# Side-chain swaps in an antibody Fv against a NYN domain protein

The starting antibody Fv covered a largely helical surface of its target, a NYN domain-containing protein from unclassified Euryarchaeota, and reached onto neighbouring strands and a loop. All structures and binding effects described here were computed, and none was measured.

Target sequence: MESHTFHTIKNCLGKKVDALKLAKLLSTGRNVAQVHYFSSEDPSNLKQKRYHDYLERSGILVHTYPLVERQAKIYCPTCHSEVKPYCEKCNLPVELPPHKSKTIDIDLATTIQYTAPQYDEAMIVSGDQDFVPVIKYIRSQLGKRVTIAAFKKTLSYVLERNCNEKIELDDKIPEFCL

Starting design: VH: QVQLVQSGAEVKKPGSSVKVSCKASGGNINILFISWVRQAPGQGLEWMGWILSALGLSNYAQKFQGRVIITADESSNTAYMELNSLKSEDTAVYYCAKHELLEYDLRRGYAILALQIWGQGTMVTVSS VL: DIVLTQTPLSLPVSLGDQASISCRSSQSLLDKYGNNLLHWYLQKPGQSPKLLIYKASNRLSGVPDRFSGSGSGTDFTLKISRVEAEDLGVYFCSQVGEGLIYTFGAGTKLELK

Predicted complex (target, then binder):
């Protein structure tokens, strides 16, 4: 059985996860052929750049995306023109929070789909229930096993019910937490 | 090989809506990565959005956000593009197109995608 | 937003001529791995667009070797060494960015004199 690991967890107990140590821990008893790590990257953050370089040199397939700050936009439901909101009391423009790009979700989905001929098992290192559609897709459409590795408090009931196997990371935090 | 066959031409009045269909064969619509692109008469191509239904993922061009709804129906193996509040400038040929994997760099885990398989197009005319 | 500017918008030729079509991007299309994410399409009258070249210079299977693409970063060129009747139509450059957001140039019409 050949496994691919898809890693999105970045934090443990307020500190950073060492993705290489976690990948090694999760490879015990498995033939893990590829480890994919997904992260945005700020070109001005040299520590982050060096960390991603370290992961790449260690054999991890690192997927990085530039941080893109896009102003959120509102459109009129009637005429579909862009609306620029103003405060009625002070008559100043209201800045909308930045709109998050879906680039990571798209690259994750593309990688899972197009690398599927190379694995029998997908190991998803995330407790986010937003992954339920991905898990169902891998199992029902690709015909692959899914293992979820996550912290107990972030592992939703819905996520747990949709995977073949779970690995709770809580008692192993000292082995991969920086 | 996947093939995409679209619904026939439509004439619509301003303010109405249109729903263009794109039926797939040789593949399951849920796992196909489908874009919609339009072309006004004598003009270039304009990307509208895409859907990957099995994963609950979609993206829309900001120009069409709030007016376009892209969906897929597994039972009929068909994708749909619905454009609301039509104006005369929405007169165009509407294409569905499948994203195709052209290259995957195994060492980098990186995919190159492009729109390679296209439907035949659906002319939508918006006039009084 | 990335703007693709094609020149010329109309290119009259005689059969057998060499044709050269330019596409300039408002931003670099070079990704961090050295790939130029620019594609070329041909649309013949009454037909859907057809992909010819991906990543600036890679011909799809079945595309004749008289088609060649070149360029890097912001400036790209499509050349046809000997124009044939089947090559007539509108050529579009395109780029694909974050979120699989596509942008197309306005097109270059290759037509007989």
């Amino acid at each position: 059985m050949e496994s691919h690991t898809f890693h999105t967890i970045k934090n443990c107990l307020g500190k950073k996860v060492d993705a290489l140590k976690l990948a090694k821990l999760l490879s015990t008893g498995r033939n893990v052929a590829q480890v994919h790590y997904f992260s945005s990257e700020d070109p001005s953050n040299l520590k982050q750049k060096r960390y991603h370089d370290y992961l790449e040199r260690s054999g991890i397939l690192v997927h990085t995306y530039p941080l893109v700050e896009r102003q959120a936009k509102i459109y009129c439901p009637t005429c579909h023109s862009e609306v620029k909101p103003y405060c009625e009391k002070c008559n100043l423009p209201v800045e909308l929070p930045p709109h998050k790009s879906k680039t990571i979700d798209i690259d994750l989905a593309t990688t899972i789909q197009y690398t599927a001929p190379q694995y029998d098992e997908a190991m998803i290192v995330s407790g986010d229930q937003d992954f339920v559609p991905v898990i169902k897709y891998i199992r029902s459409q690709l015909g692959k096993r899914v293992t979820i590795a996550a912290f107990k408090k972030t592992l939703s009931y819905v996520l747990e019910r949709n995977c073949n196997e779970k690995i709770e990371l809580d008692d192993k935090i000292p082995e991969f937490c920086l | 090989q996947v093939q995409l066959v679209q619904s026939g031409a439509e004439v619509k009045k301003p303010g109405s809506s249109v729903k263009v269909s794109c039926k797939a064969s040789g593949g399951n619509i849920n796992i196909l990565f489908i874009s919609w692109v339009r072309q006004a008469p004598g003009q270039g191509l304009e990307w509208m959005g895409w859907i990957l239904s099995a994963l609950g993922l979609s993206n829309y061009a900001q120009k069409f956000q709030g007016r376009v709804i892209i969906t897929a129906d597994e039972s009929s193996n068909t994708a749909y593009m619905e454009l609301n509040s039509l104006k005369s400038e929405d007169t165009a040929v509407y294409y569905c197109a499948k994203h195709e994997l052209l290259e995957y760099d195994l060492r980098r885990g990186y995919a190159i995608l492009a729109l390679q398989i296209w439907g035949q197009g659906t002319m939508v005319t918006v006039s009084s | 937003d990335i703007v693709l500017t094609q020149t010329p918008l109309s290119l009259p030729v005689s059969l057998g001529d060499q044709a050269s079509i330019s596409c300039r991007s408002s931003q670099s299309l070079l990704d961090k791995y050295g790939n130029n994410l620019l594609h070329w399409y041909l649309q013949k009258p009454g037909q859907s667009p057809k992909l010819l070249i991906y990543k600036a210079s890679n011909r799809l299977s079945g595309v004749p070797d008289r088609f060649s693409g070149s360029g890097s970063g912001t400036d790209f060129t499509l050349k046809i060494s000997r124009v044939e009747a089947e090559d007539l139509g509108v050529y579009f450059c395109s780029q694909v960015g974050e979120g699989l957001i596509y942008t197309f140039g306005a097109g270059t019409k290759l037509e007989l004199k």

Binder residues are marked heavy or light, and unmarked residues belong to the target. Numbering is sequential along each chain and follows no antibody scheme.

1. Heavy I31E, in CDR-H1, was compared with the starting design for predicted binding, and the advantage went to the start. The isoleucine had packed against Y137 and Q141, with its backbone hydrogen-bonded to Q113. With glutamate, no reliable complex emerged, possibly because a charge was poorly suited to this uncharged patch.

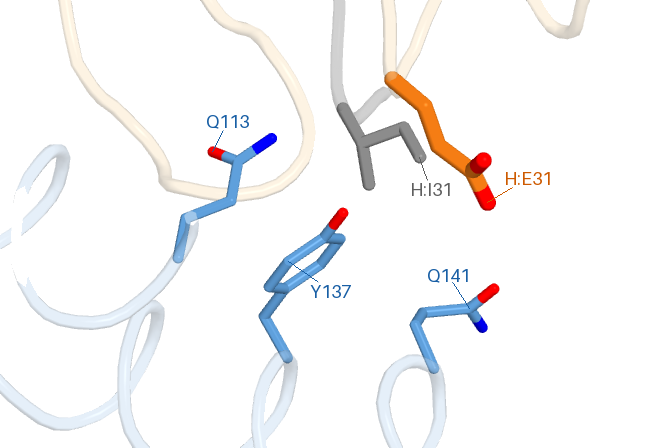
Heavy I31E beside Q113, Y137 and Q141, with the old side chain in gray, the new one in orange and target residues in blue. Here and below, any dashes link polar atoms that lie close in one sampled model; some don't hold up in repeat predictions, and the text doesn't count them.

2. Light G99V, in CDR-L3, tended to worsen modelled binding. The glycine had only grazed T103 and I106, and the valine variant could not be placed on the target with confidence. A branched side chain may have crowded the site or strained the loop.

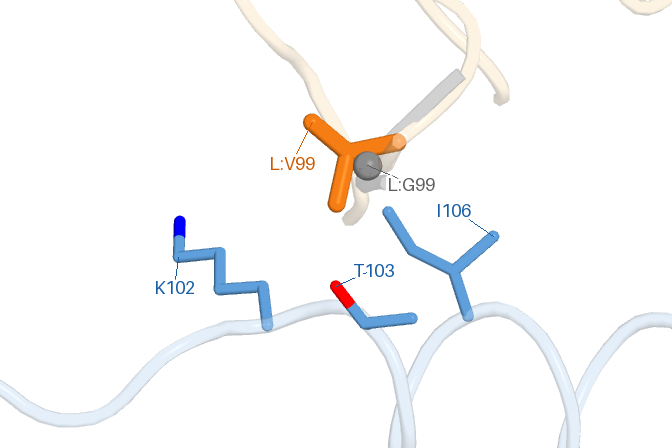
Light G99V near target K102, T103 and I106.

3. Against the current lead, still the starting design, heavy Y104Q in CDR-H3 was predicted to give a poorer binder. The tyrosine had rested on T115, whereas glutamine left the binding position uncertain. A flexible amide apparently could not replace the broad ring.

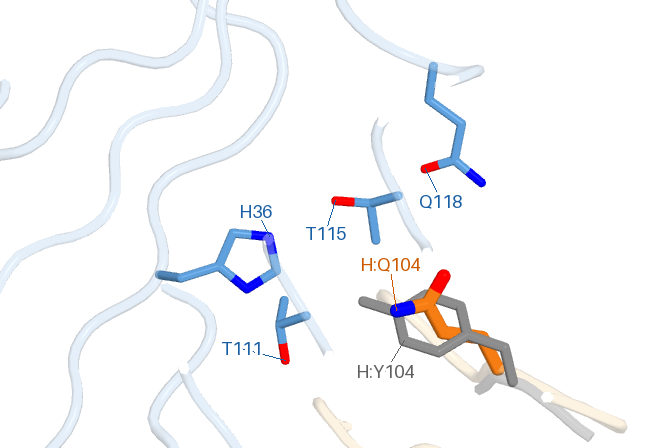
Heavy Y104Q near target H36, T111, T115 and Q118.

4. Light G99F lost to the current lead in predicted binding. The glycine's faint contact with T103 and I106 again gave way to an uncertain complex. Both branched and aromatic replacements had now fared poorly, suggesting a need for glycine's small size or backbone freedom.

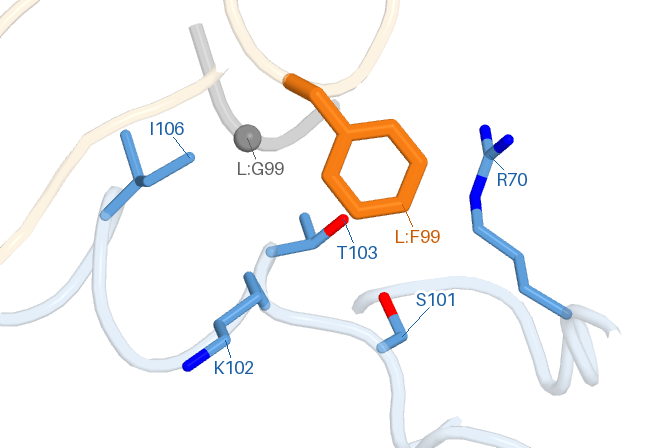
Light G99F among target R70, S101, K102, T103 and I106.

5. Light L100Y, in CDR-L3, tended to improve computed binding and became the current lead. Leucine had packed only on I106. Tyrosine kept that contact, added T103 and hydrogen-bonded to D107, so a ring with a polar tip seemed to suit this mixed surface. Heavy F33 also engaged I106, and heavy W50 and heavy N59 met K102, although the hydrogen bonds to Q113 and H80 were lost.

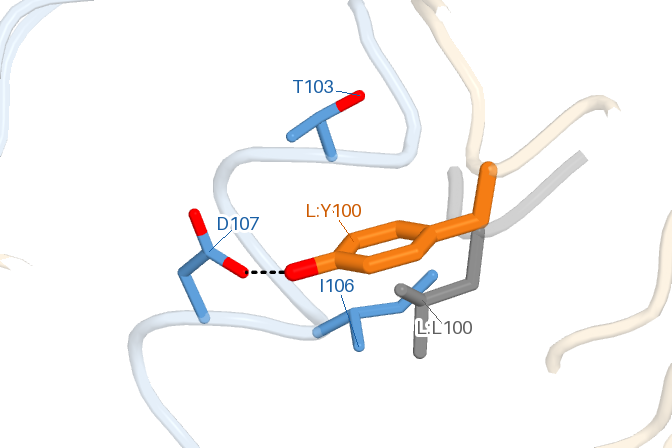
Light L100Y with target T103, I106 and D107.

6. Heavy Y104S was predicted to bind less well than the current lead. Serine made no lasting contact where tyrosine had packed on T115, and the binder shifted on the target. Together with the glutamine result, this suggested that the ring helped hold CDR-H3 in place.

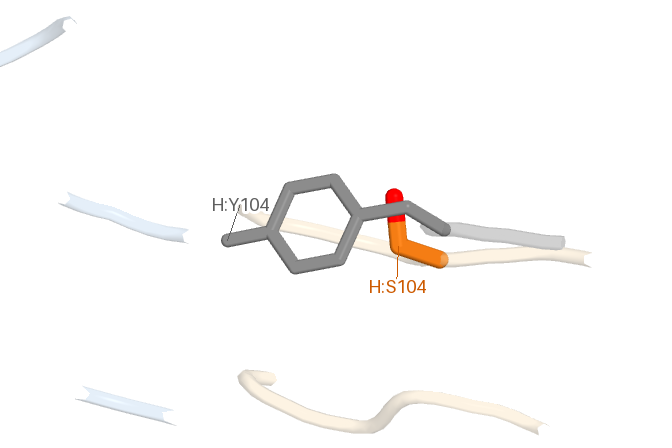
Heavy Y104S, with the old binder laid onto the new pose and no target residue close enough to draw.

7. Between heavy I31N and the current lead, the predicted advantage lay with the lead. Isoleucine had packed on Q113 and Y137, while asparagine packed on Y137 and Q141 and hydrogen-bonded to the latter. Heavy A54 and heavy L55 also gained contact with Y137. These gains did not explain the decline, but both polar replacements pointed to a preference for a nonpolar side chain.

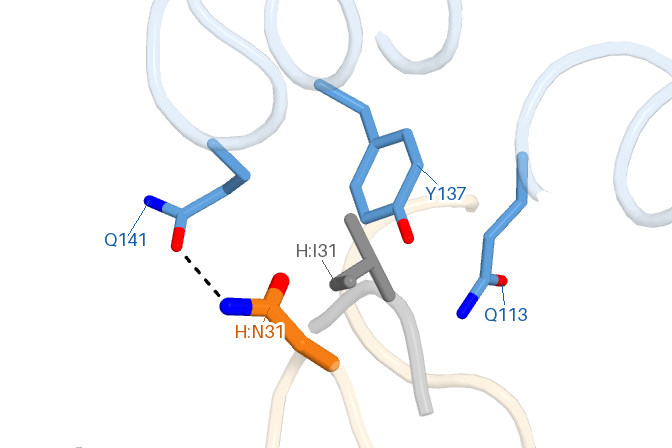
Heavy I31N beside target Q113, Y137 and Q141.

8. Light E98Y, in CDR-L3, improved modelled binding and was carried forward. Glutamate had touched V68 and hydrogen-bonded to S101 and T103. Tyrosine instead lay against Y65 and P66 and hydrogen-bonded to D105. Heavy F33 gained T110, while several heavy-chain contacts with K102 disappeared. Packing against two rings plausibly outweighed the lost polar contacts.

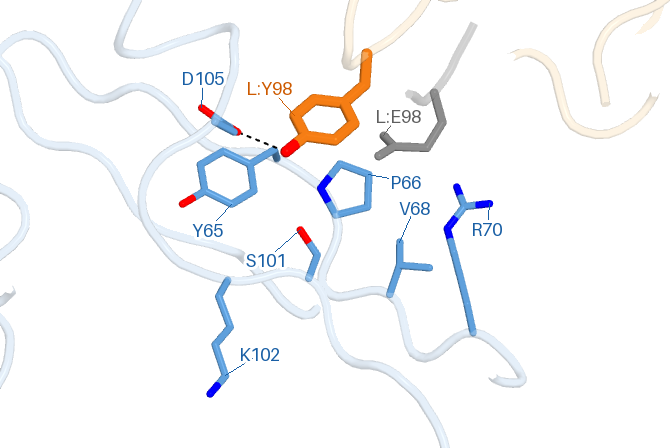
Light E98Y among target Y65, P66, V68, R70, S101, K102 and D105.

9. Against the current lead, heavy A111L in CDR-H3 was predicted to give a better binder, and it became the new lead. Alanine had scarcely reached Y114, whereas leucine packed on both T110 and Y114, probably filling spare room along the helix. The backbones of heavy S58 and heavy G66 gained hydrogen bonds to K102 and H80, respectively, and light Y100 lost one to T110.

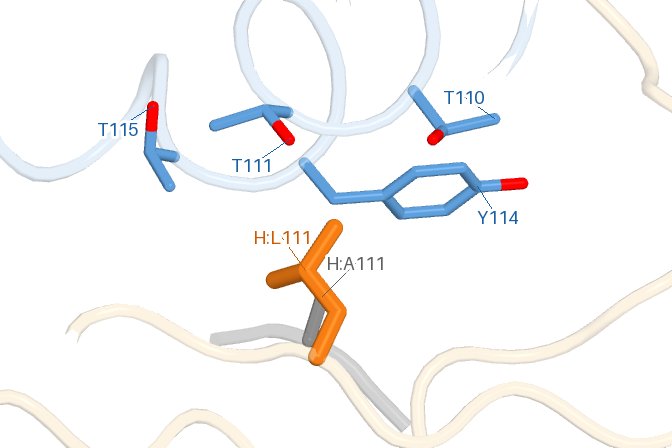
Heavy A111L with target T110, T111, Y114 and T115.

10. Light L29V, in CDR-L1, roughly tied with the current lead in predicted binding and was not kept. Neither residue made steady contact with the target, which probably explained why the shorter side chain mattered so little.

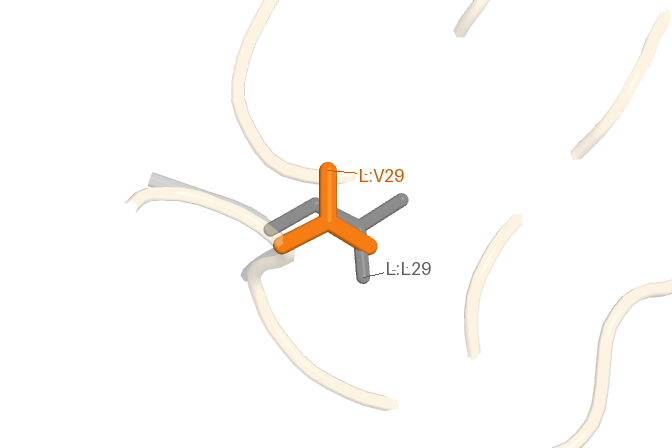
Light L29V, with no target residue close enough to draw.

11. Heavy G109S, in CDR-H3, sharply worsened computed binding. Glycine had brushed H36, L61 and H63. Serine packed on L61, but light K32 lost its hydrogen bond to T64, and light Y33 lost its bond to the V62 backbone. Even a small side chain may have disturbed the fit of both loops against the target's strands.

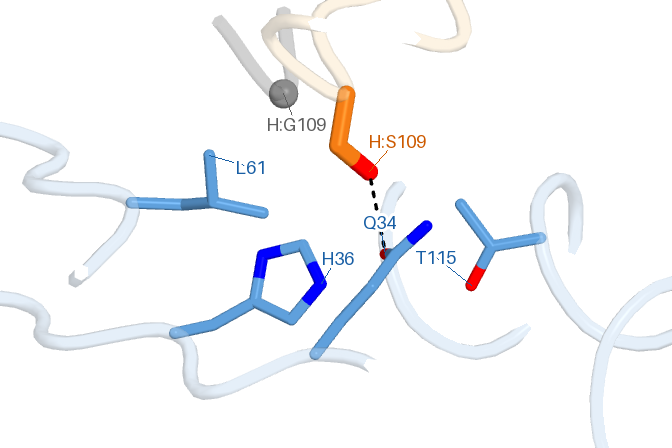
Heavy G109S near target Q34, H36, L61 and T115.

12. Light Y98E, a return to the original residue, was predicted to make a poorer binder than the current lead. Glutamate gave up Y65 and P66, touched V68, and hydrogen-bonded to S101, T103 and the K102 backbone. Heavy F33 also lost T110. The reversal supported the inference that ring packing was worth more here than several hydrogen bonds.

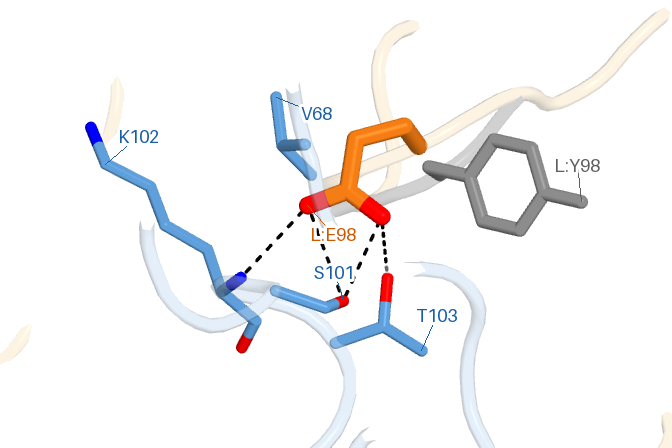
Light Y98E near target V68, S101, K102 and T103, with the old binder laid onto the new pose.

13. Heavy F33G, in CDR-H1, fell far behind the current lead in predicted binding. Phenylalanine had spanned I106 and T110, and without it no dependable complex was found. Removing the ring probably left a gap in the middle of the interface.

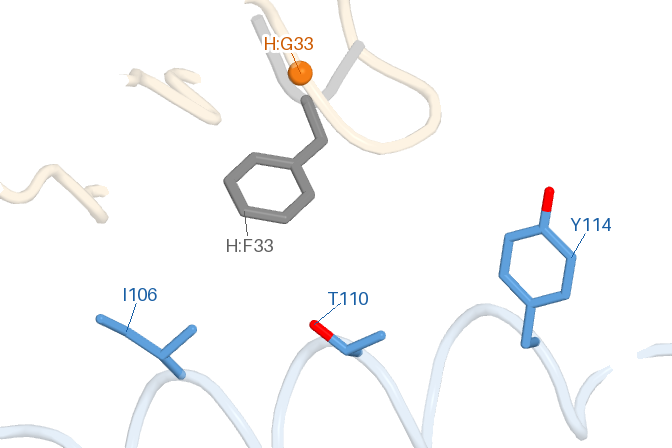
Heavy F33G with target I106, T110 and Y114.

14. Heavy W50M, in CDR-H2, tended to weaken modelled binding. Methionine packed on I106 as tryptophan had, but heavy N28 and heavy I31 lost Q141, and heavy I31 lost its backbone bond to Q113. New CDR-H3 contacts with Q34 and Q118 evidently did not compensate. The rigid indole may have helped position the neighbouring loop.

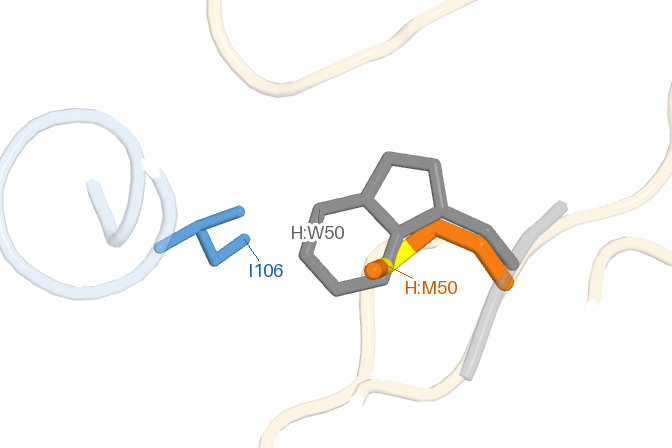
Heavy W50M against target I106.

15. Against the current lead, heavy L52T in CDR-H2 was predicted to give a much poorer binder. Leucine had packed on I106, which the shorter, more polar threonine hardly reached. Close hydrophobic cover of this target residue appeared to be important.

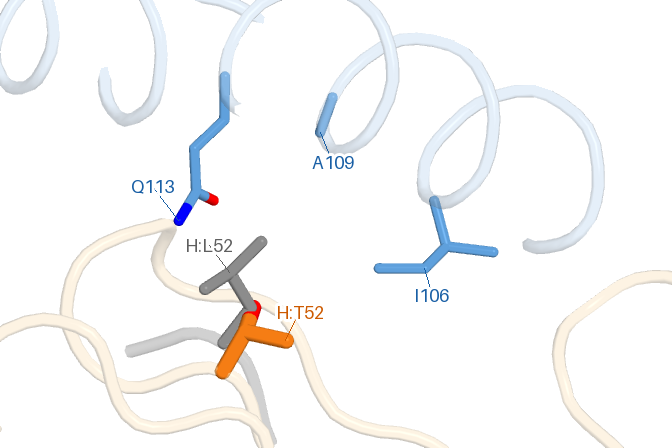
Heavy L52T near target I106, A109 and Q113.

16. Heavy F33S left the current lead with a large predicted advantage. Serine lost the ring's contacts with I106 and T110 and only skimmed Y114. Heavy L52 also came off I106, and CDR-H1 lost Q141, although light Y100 gained a hydrogen bond to D107. As with glycine, a small residue seemed unable to support the surrounding packing.

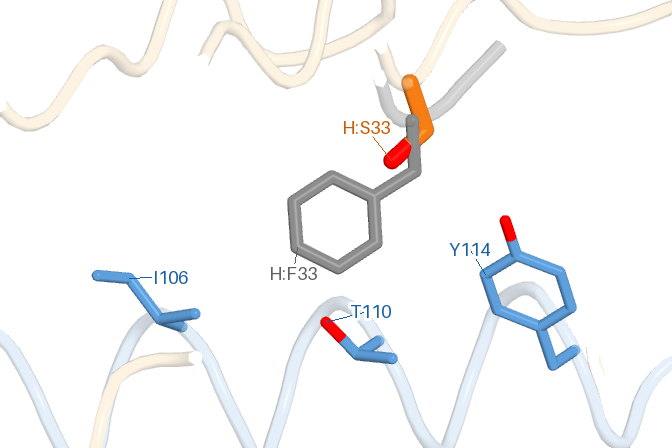
Heavy F33S with target I106, T110 and Y114.

17. Heavy L55G, in CDR-H2, left computed binding about the same and was not kept. Leucine had packed on A109, V134 and Y137, while glycine held no steady contact, and other contacts with Y137 and Q141 were lost too. However, heavy S53 gained P133, heavy L57 gained D130 and heavy Y104 gained Q118, which may have offset the losses.

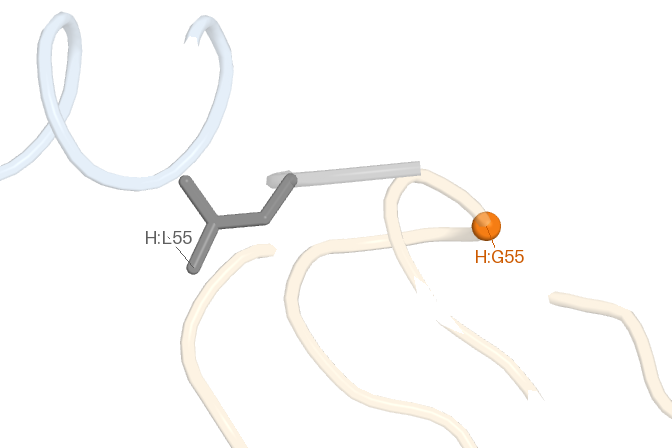
Heavy L55G, with the old binder laid onto the new pose and no target residue close enough to draw.

The best design was variant 9, carrying light L100Y + light E98Y + heavy A111L. It was predicted to bind far better than the start, and its interface was modelled with confidence.

Final design: VH: QVQLVQSGAEVKKPGSSVKVSCKASGGNINILFISWVRQAPGQGLEWMGWILSALGLSNYAQKFQGRVIITADESSNTAYMELNSLKSEDTAVYYCAKHELLEYDLRRGYLILALQIWGQGTMVTVSS VL: DIVLTQTPLSLPVSLGDQASISCRSSQSLLDKYGNNLLHWYLQKPGQSPKLLIYKASNRLSGVPDRFSGSGSGTDFTLKISRVEAEDLGVYFCSQVGYGYIYTFGAGTKLELK

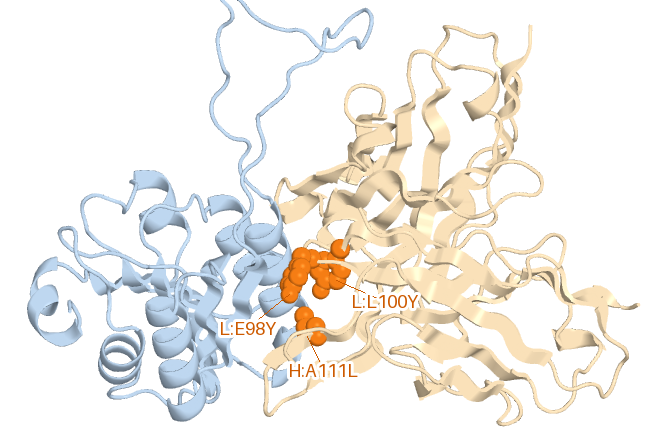
The final complex, with the target in pale blue, the binder in pale orange and the side chains that differ from the start as orange spheres.

Overall, the predictions favored large hydrophobic side chains over the helical face bearing I106, T110 and Y114. Heavy F33, heavy W50, heavy L52 and light Y100 surrounded I106, while leucine at heavy 111 covered T110 and Y114. Toward the edges, the models preferred tyrosine at light 98 against Y65 and P66, tyrosine at heavy 104 against T115, and isoleucine at heavy 31 against Y137 and Q141. Light K32 and light Y33 supplied hydrogen bonds to the strand carrying V62 and T64, and light K32 formed a salt bridge with E56, although neither was swapped.

The predictions argued against replacing the glycines at light 99 and heavy 109, shrinking the residues around I106, and trading nonpolar packing for polar contacts at heavy 31 or light 98. The swaps at light 29 and heavy 55 made little predicted difference, even though heavy L55 had touched three target residues.